# Stepwise mutation of a nanobody against the ribonuclease P protein component

The target is the ribonuclease P protein component.

Target sequence: MLSRQNRIGRKLFLAVLKKGKNFSSENIYIKIADRGKLNGGEALPSPGFAFVVSAKVAKKATERNKLKRQARAITKNVLKSVGRDVYALVFFKPSIKGKKYGEIKVELENLYKKAKII

Starting nanobody, numbered sequentially along the chain: QVQLVESGGGLVQAGGTLKLSCAASGSIDELFTLAWYRQAPGKQRELVASIYFFGLTEYADSVKGRFTISKDNAENTLYLRMNSLKPEDTAVYYCKAEDLGDENPRDYWGQGTQVTVSS

Folding the sequences together gives this model.
């Protein structure tokens, strides 16, 4: 699981949402900003991530939390390979419903590569 | 392509209320961001309010507590309810949609509707 130092707070979340660069795949959107491009905001000591799962993806909170935990685990496994000091917002589309962990892992890792985070 | 057409503008006295509508030619359900912008004479176009596909709304500080953004996916329509209008709210109001496609992200803009608030 990602540590507290890699979790994006509300103010930084909104900054990345507005100024971040977009990358998308079949089931996932991401928005990414380099720390330097968010001048004037409070910086994290390391790369920061937020995972967004809306009720359109899963009505039950337990299912939304499971998807968030899977995404955090996938991201933790590649954290050492992150070569950029970035903040990333990860949004799951409703089409992610029913995808297995291995499918989510491949797609999310490919998006991280497409965005040159890893 | 999505076409956006604003309506509901007009002349209103200070303290009054207006409701703007933005009719889309296609589904708004999966558009990443829907927003209202405004441009007063001699000023830059500015964000008024946004609603994101995941439910978050944002407002410019100048309109917080007075304006409400909402949408109706069944009618493919974005709304801006404007209460307690001030002369400073006088502007052309524009609807914007952000579509984050896999290969071809696009912004769509309406033509604008005039709101004039008299003292």
């Amino acid at each position: 699981m990602l540590s507290r130092q890699n979790r994006i707070g509300r103010k930084l979340f909104l900054a990345v949402l507005k100024k971040g660069k977009n990358f998308s795949s079949e089931n996932i959107y991401i928005k990414i900003a380099d720390r330097g491009k968010l001048n004037g905001g409070e910086a994290l000591p390391s790369p920061g991530f937020a995972f967004v799962v809306s009720a359109k993806v899963a009505k039950k909170a337990t299912e939304r939390n499971k998807l968030k935990r899977q995404a955090r685990a996938i991201t933790k496994n590649v954290l050492k390979s992150v070569g950029r000091d970035v903040y990333a917002l990860v949004f799951f589309k409703p089409s992610i419903k029913g995808k297995k962990y291995g499918e989510i892992k491949v797609e999310l890792e490919n998006l991280y590569k497409k965005a040159k985070i890893i | 392509q999505v076409q956006l057409v604003e309506s509901g503008g007009g002349l209103v006295q200070a303290g009054g209320t207006l409701k703007l509508s933005c009719a889309a030619s296609g589904s708004i359900d999966e558009l990443f961001t829907l927003a209202w912008y405004r441009q007063a004479p001699g000023k830059q176009r500015e964000l008024v309010a946004s609603i994101y596909f995941f439910g978050l709304t944002e407002y410019a500080d100048s309109v917080k507590g007075r304006f409400t953004i909402s949408k109706d996916n069944a009618e493919n329509t974005l709304y801006l309810r404007m209460n307690s209008l001030k002369p400073e709210d006088t502007a052309v109001y524009y609807c914007k949609a952000e579509d984050l496609g896999d290969e071809n992200p696009r912004d769509y803009w309406g033509q604008g509707t005039q709101v004039t608030v008299s003292s």

All structures and binding outcomes described here are computed, and none has been measured experimentally.

## 1. Positions 54 and 102

Mutating the binder's phenylalanine 54 to isoleucine and aspartate 102 to glutamate gives a far lower predicted affinity. In the starting design, Phe54 of CDR2 rests on a hydrophobic patch formed by target Phe13, Leu17, Val52 and Phe91, whereas Asp102 of CDR3 only grazes the surface. The variant cannot be placed reliably on the target, perhaps because isoleucine covers the patch poorly. The starting design remains the reference.

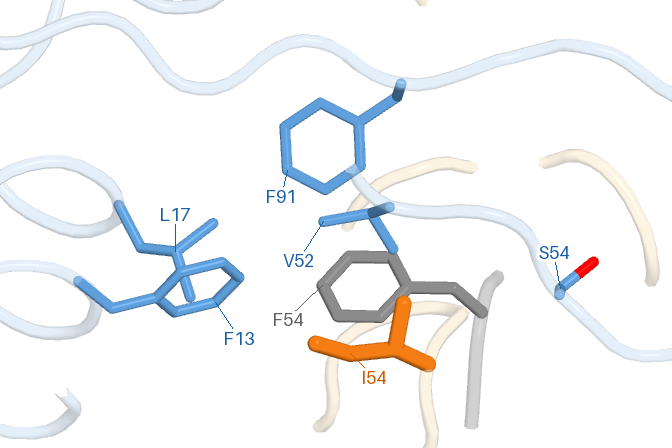
Phenylalanine 54 to isoleucine near target Phe13, Leu17, Val52 and Phe91, with the old side chain gray, the new one orange and target residues blue. Throughout, dashed lines are the polar contacts of just the one model drawn; the description keeps to bonds found in a majority of the models.

## 2. Positions 30 and 100

Glutamate 30 to asparagine, with leucine 100 to tryptophan, comes out ahead in the prediction. Position 30 in CDR1 makes little contact before or after. In CDR3, Leu100 lies against target Asn22 and Tyr29, while the larger Trp100 spans Tyr29, Phe91 and Lys93 and forms a backbone hydrogen bond with Ser24.

Binder Glu98 gains a hydrogen bond to target Tyr29 and a salt bridge to Lys31, and binder Gly101 gains a backbone hydrogen bond to target Lys93. Binder Phe53 and Phe54 lose contact with target Tyr29 and Val52, respectively. The contacts suggest a better-seated CDR3, although neither mutation is tested alone. Both enter the reference.

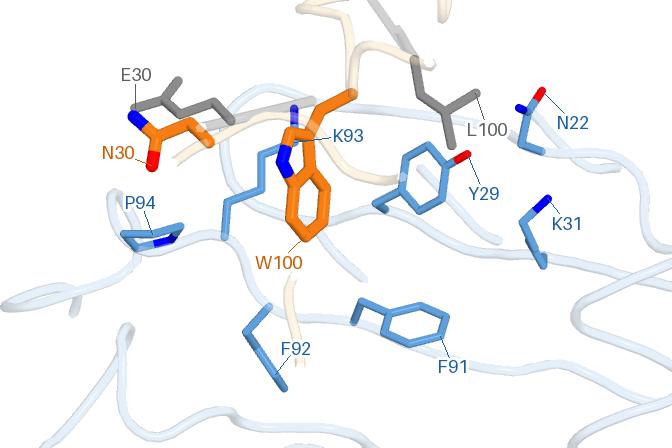
Leucine 100 to tryptophan and glutamate 30 to asparagine, with target Asn22, Tyr29, Phe91 and Lys93.

## 3. Positions 52 and 101

Tyrosine 52 to methionine and glycine 101 to aspartate are together predicted to be strongly deleterious. In the reference, Tyr52 of CDR2 leans on target Leu17, and Gly101 forms backbone hydrogen bonds with target Ser24 and Lys93. No dependable complex emerges to show which change matters, and both are discarded.

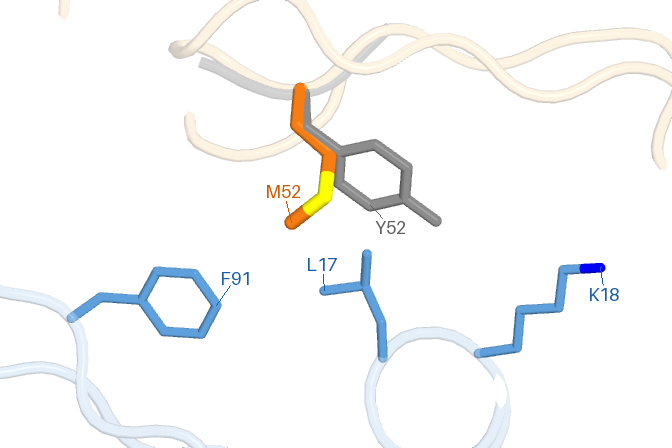
Tyrosine 52 to methionine, overlaid on the reference pose beside target Leu17, Lys18 and Phe91.

## 4. Positions 54 and 101

With phenylalanine 54 to histidine and glycine 101 to phenylalanine, the design ranks far worse and is dropped. Its binding mode is uncertain. Histidine may be too polar for target Phe13, Leu17 and Phe91, and a bulky ring at binder position 101 may fit poorly near target Ser24 and Lys93.

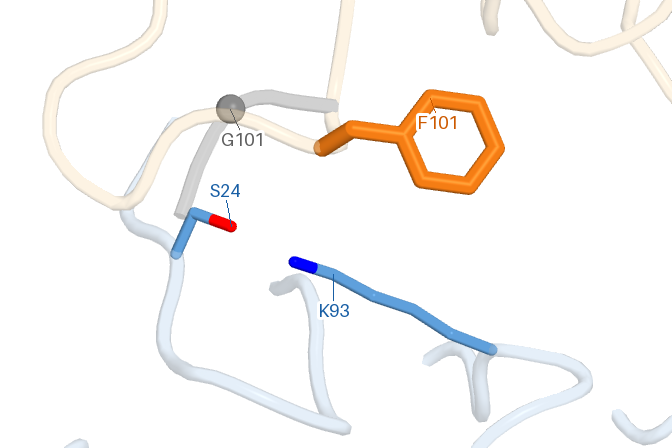
Glycine 101 to phenylalanine beside target Ser24 and Lys93.

## 5. Positions 58 and 101

This step mutates glutamate 58 to tyrosine and glycine 101 to glutamine, and predicted affinity is far higher. Glu58 in CDR2 forms a salt bridge with target Lys18. Tyr58 exchanges this for a hydrogen bond while still lying against the lysine, whose aliphatic stem and charged tip plausibly suit a ring bearing a hydroxyl.

Gln101 gives up the glycine's backbone hydrogen bonds and only brushes target Lys93, so its contacts do not explain the gain. Meanwhile, binder Phe53 shifts from target Phe91 to Ser54, Lys56 and Pro94. The benefit belongs to the pair, and both mutations are carried into the new reference.

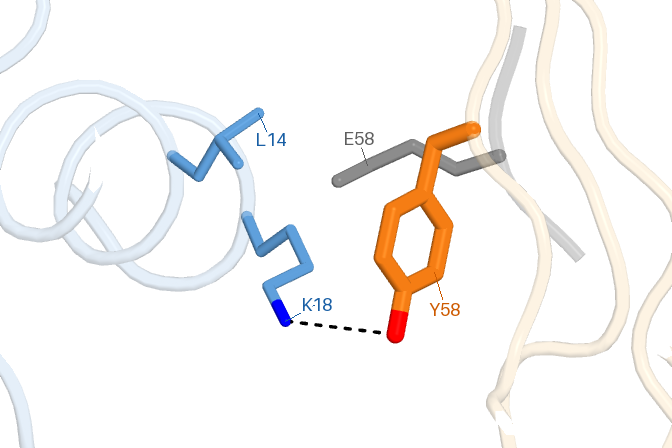
Glutamate 58 to tyrosine beside target Leu14 and Lys18.

## 6. Positions 32 and 102

Phenylalanine 32 to tyrosine, with aspartate 102 to glutamine, falls far behind in the prediction. Phe32 of CDR1 sits among target Leu17, Tyr29, Lys31 and Phe91, and Asp102 now has a backbone hydrogen bond with target Ser24. An added hydroxyl may be hard to accommodate at position 32, but the variant yields no trustworthy structure to confirm this. The reference stands.

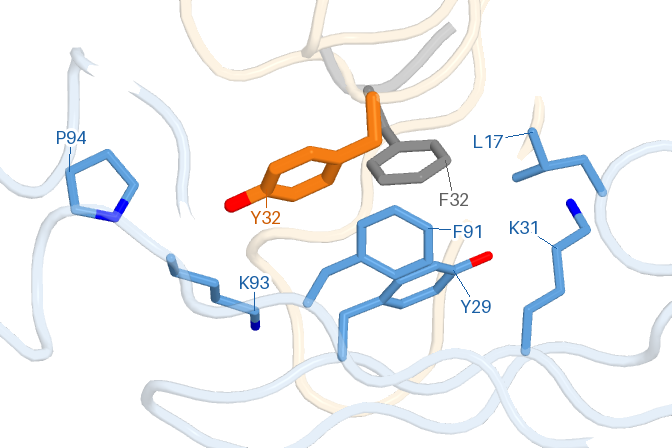
Phenylalanine 32 to tyrosine among target Leu17, Tyr29, Lys31 and Phe91.

## 7. Positions 52 and 53

Combining tyrosine 52 to histidine with phenylalanine 53 to asparagine is predicted to be about neutral. His52 preserves the contact with target Leu17. Asn53 merely skims target Ser54 and Lys56, where Phe53 presses against both and against Pro94. The ring at position 53 therefore appears dispensable, unless the two changes offset each other. Neither is adopted.

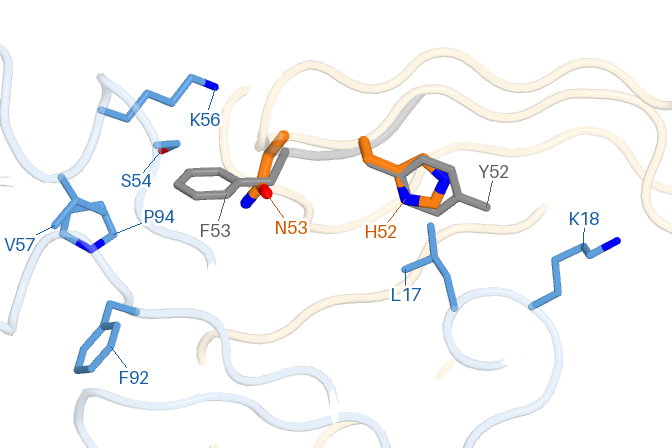
Phenylalanine 53 to asparagine and tyrosine 52 to histidine, with target Leu17, Ser54, Lys56 and Pro94.

## 8. Positions 56 and 58

Leucine 56 to methionine and tyrosine 58 to aspartate leave predicted affinity far lower, and are rejected. Leu56 of CDR2 has only glancing contact with target Leu14 and Leu17, whereas Tyr58 engages target Lys18 directly. The variant's position is unresolved, but aspartate may be too short to lie along the lysine despite its complementary charge.

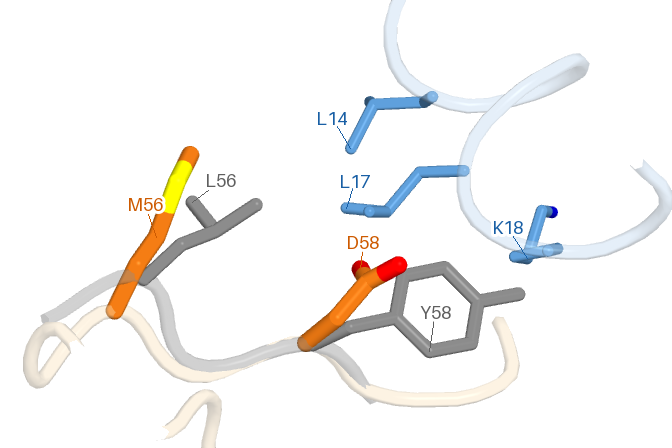
Leucine 56 to methionine and tyrosine 58 to aspartate, overlaid on the reference pose near target Leu14, Leu17 and Lys18.

## 9. Positions 53 and 100

Phenylalanine 53 to glutamine, alongside tryptophan 100 to glutamine, is predicted to be very harmful. In the reference, Trp100 covers target Tyr29, Phe92, Lys93 and Pro94, with a backbone hydrogen bond to Lys93. The variant has no well-defined placement and is set aside. Since position 53 tolerates an amide in step 7, loss of the broad indole ring is the likelier cause.

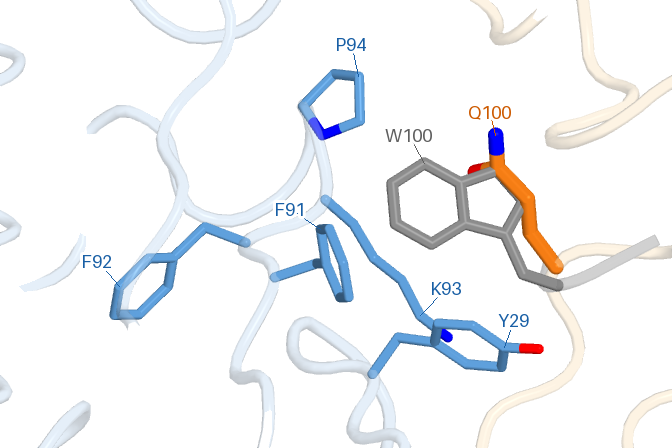
Tryptophan 100 to glutamine, superimposed on the reference pose with target Tyr29, Phe92, Lys93 and Pro94.

## 10. Positions 32 and 58

The design carrying phenylalanine 32 to histidine and tyrosine 58 to tryptophan ranks far worse. His32 touches and hydrogen-bonds to target Tyr29 but loses Leu17, Lys31 and Phe91. Trp58 rests against target Leu14 and Lys18 without the tyrosine's hydrogen bond, and binder Phe53 returns to target Phe91 at the expense of Lys56 and Pro94. The new contacts apparently fail to repay the losses, and the reference is unchanged.

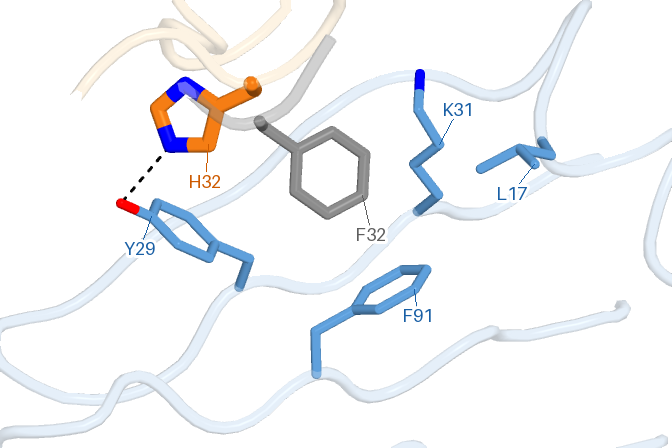
Phenylalanine 32 to histidine with target Leu17, Tyr29, Lys31 and Phe91.

## 11. Positions 32 and 54

Phenylalanine 32 to valine, with phenylalanine 54 to tyrosine, comes out far behind in the prediction and is not kept. Both original rings contact target Leu17 and Phe91. Valine may leave a gap there, and tyrosine may bury a hydroxyl on a nonpolar surface, although the modelled complex is too uncertain to tell.

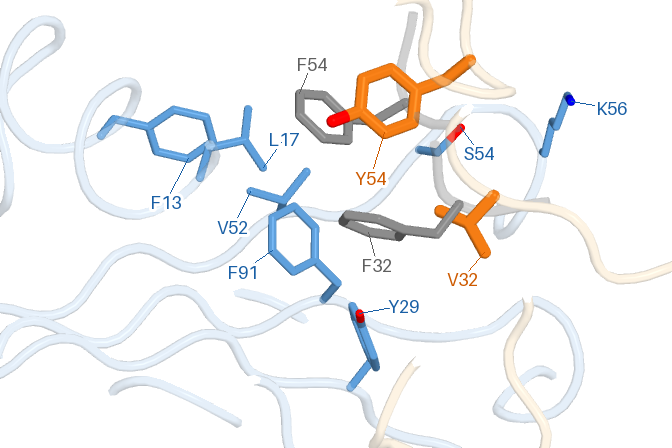
Phenylalanine 54 to tyrosine and phenylalanine 32 to valine, overlaid on the reference pose with target Phe13, Leu17, Tyr29 and Phe91.

## 12. Positions 32 and 105

When phenylalanine 32 to tyrosine accompanies proline 105 to valine, predicted affinity is far lower. Pro105 in CDR3 nestles against target Asn22, Ser24 and Tyr29 and may also stiffen the loop. As in step 6, no credible arrangement is found, which casts suspicion on the shared Tyr32 and leaves the effect of Val105 unknown. The reference is retained.

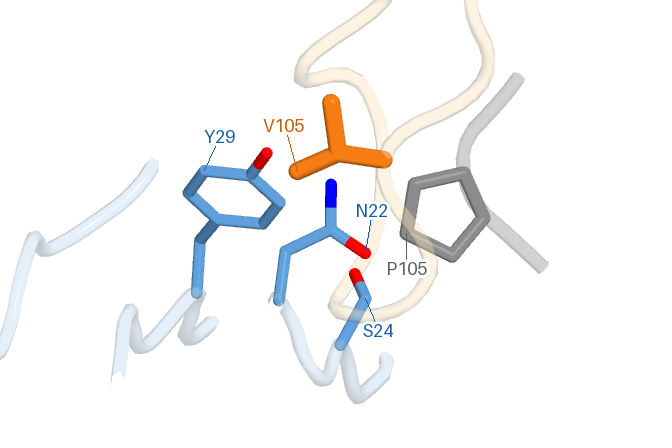
Proline 105 to valine, superimposed on the reference pose beside target Asn22, Ser24 and Tyr29.

## 13. Positions 32 and 102

Phenylalanine 32 to aspartate and aspartate 102 to glutamate are predicted to be severely deleterious, and are discarded. The variant cannot be docked with confidence. Although target Lys31 is nearby, a small carboxylate probably cannot replace a ring against Leu17 and Phe91. Binder Glu102, also present in step 1, may contribute to the loss.

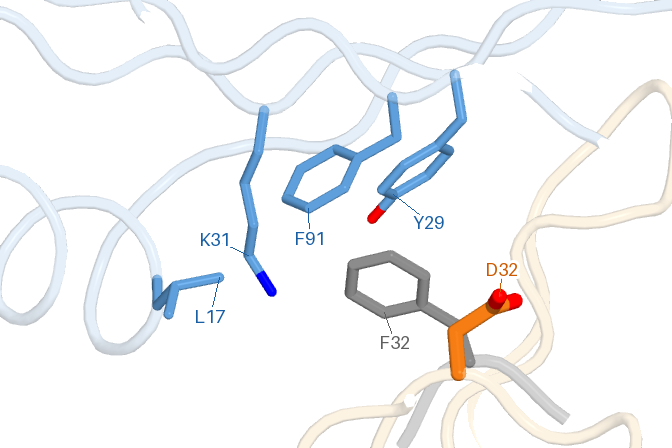
Phenylalanine 32 to aspartate among target Leu17, Tyr29, Lys31 and Phe91.

## 14. Positions 54 and 58

Pairing phenylalanine 54 to histidine with tyrosine 58 to phenylalanine makes the design rank far worse. The first change brings polarity to the hydrophobic patch, as in step 4, and the second removes the hydroxyl available to bond with target Lys18. Either could matter, and no reliable structure distinguishes them. The reference stays.

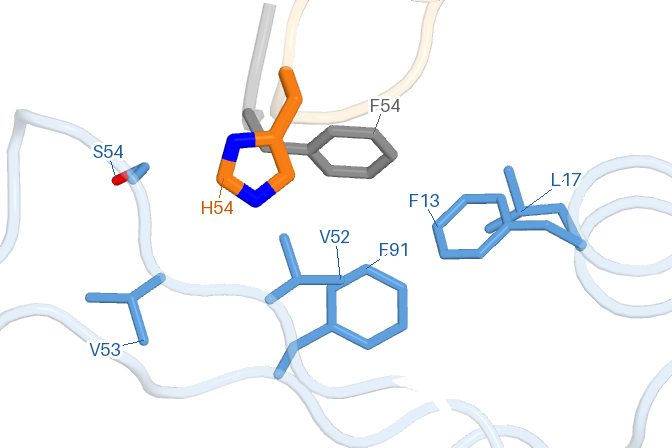
Phenylalanine 54 to histidine near target Phe13, Leu17, Val52 and Phe91.

## 15. Positions 54 and 98

Phenylalanine 54 to tyrosine, with glutamate 98 to serine, is predicted to be highly harmful and is dropped. Glu98 in CDR3 hydrogen-bonds to target Asn22 and Tyr29 and pairs with Lys31, a network that short, uncharged serine is unlikely to sustain. However, the variant's geometry is undetermined, and Tyr54 also accompanies the large loss in step 11.

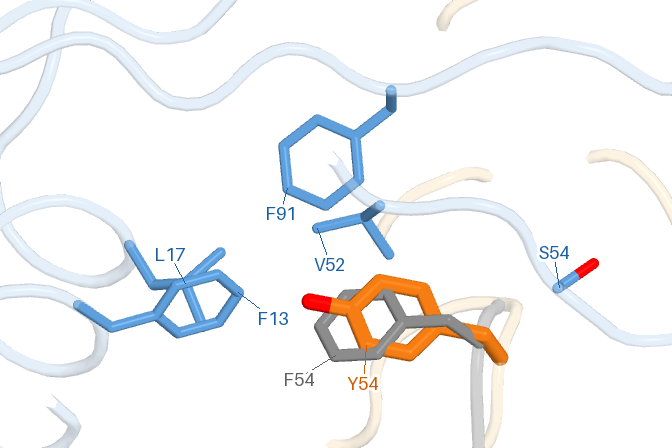
Phenylalanine 54 to tyrosine near target Phe13, Leu17, Val52 and Phe91.

## 16. Positions 32 and 54

After phenylalanine 32 to tyrosine and phenylalanine 54 to tryptophan, predicted affinity is far lower. Both side chains remain aromatic, yet no convincing complex forms in the model. This suggests that the surface around target Leu17 and Phe91 is sensitive to ring size or polarity. Neither mutation is kept.

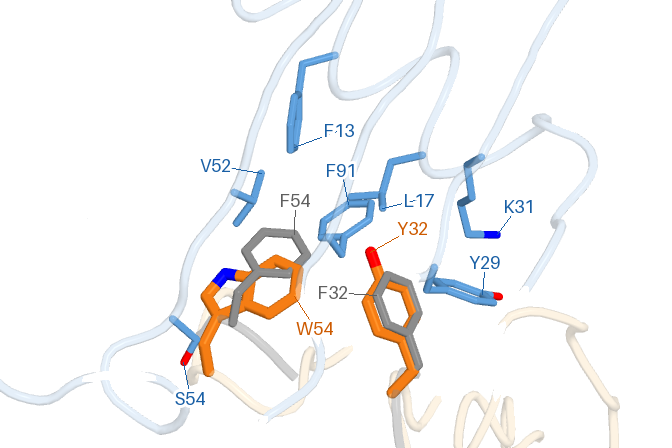
Phenylalanine 32 to tyrosine and phenylalanine 54 to tryptophan, overlaid on the reference pose with target Phe13, Leu17, Tyr29 and Phe91.

## 17. Positions 100 and 103

Tryptophan 100 to proline, with glutamate 103 to arginine, lands far behind the reference in the prediction. Proline removes the indole and constrains the CDR3 backbone. Glu103 adjoins target Ser25 and Glu26 and has a backbone hydrogen bond with Lys114, which might repel an arginine. Without a dependable model these explanations remain tentative, and the pair is rejected.

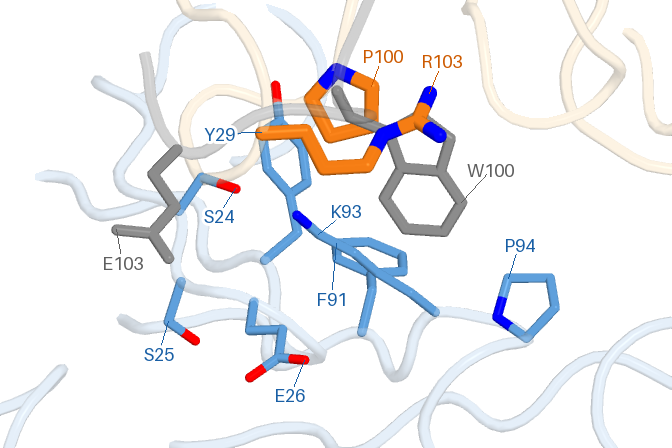
Tryptophan 100 to proline and glutamate 103 to arginine, superimposed on the reference pose with target Ser25, Glu26, Tyr29 and Lys93.

## The resulting design and the target's preferences

The best design is the reference established in step 5, carrying Asn30, Tyr58, Trp100 and Gln101. It ranks far better than the start, and its interface is predicted with moderate confidence.

Final sequence: QVQLVESGGGLVQAGGTLKLSCAASGSIDNLFTLAWYRQAPGKQRELVASIYFFGLTYYADSVKGRFTISKDNAENTLYLRMNSLKPEDTAVYYCKAEDWQDENPRDYWGQGTQVTVSS

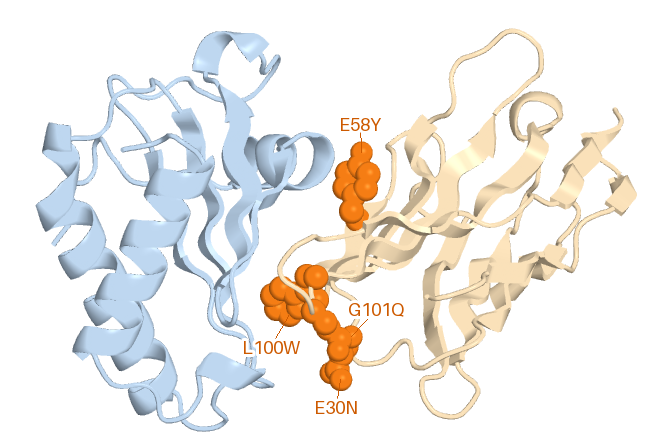
The whole final complex, with the target pale blue, the binder pale orange and side chains that differ from the start as orange spheres.

Because every step changes two residues, preferences at single positions are inferences. The predictions favor phenylalanine at binder positions 32 and 54, covering the hydrophobic surface around target Leu17 and Phe91. They also favor a broad tryptophan at position 100 against target Tyr29 and Phe92 to Pro94, and a tyrosine at position 58 that offers target Lys18 both a ring and a hydrogen bond.

Around these aromatics, the model places acidic binder residues opposite target lysines, Asp29 with Lys56 and Glu98 with Lys31. Binder positions 52 and 53 appear more forgiving, accepting histidine and asparagine together. The predictions argue against shrinking, enlarging or adding polarity to the phenylalanine pair at 32 and 54, against removing the indole at 100, and against giving up the ring or hydroxyl of Tyr58.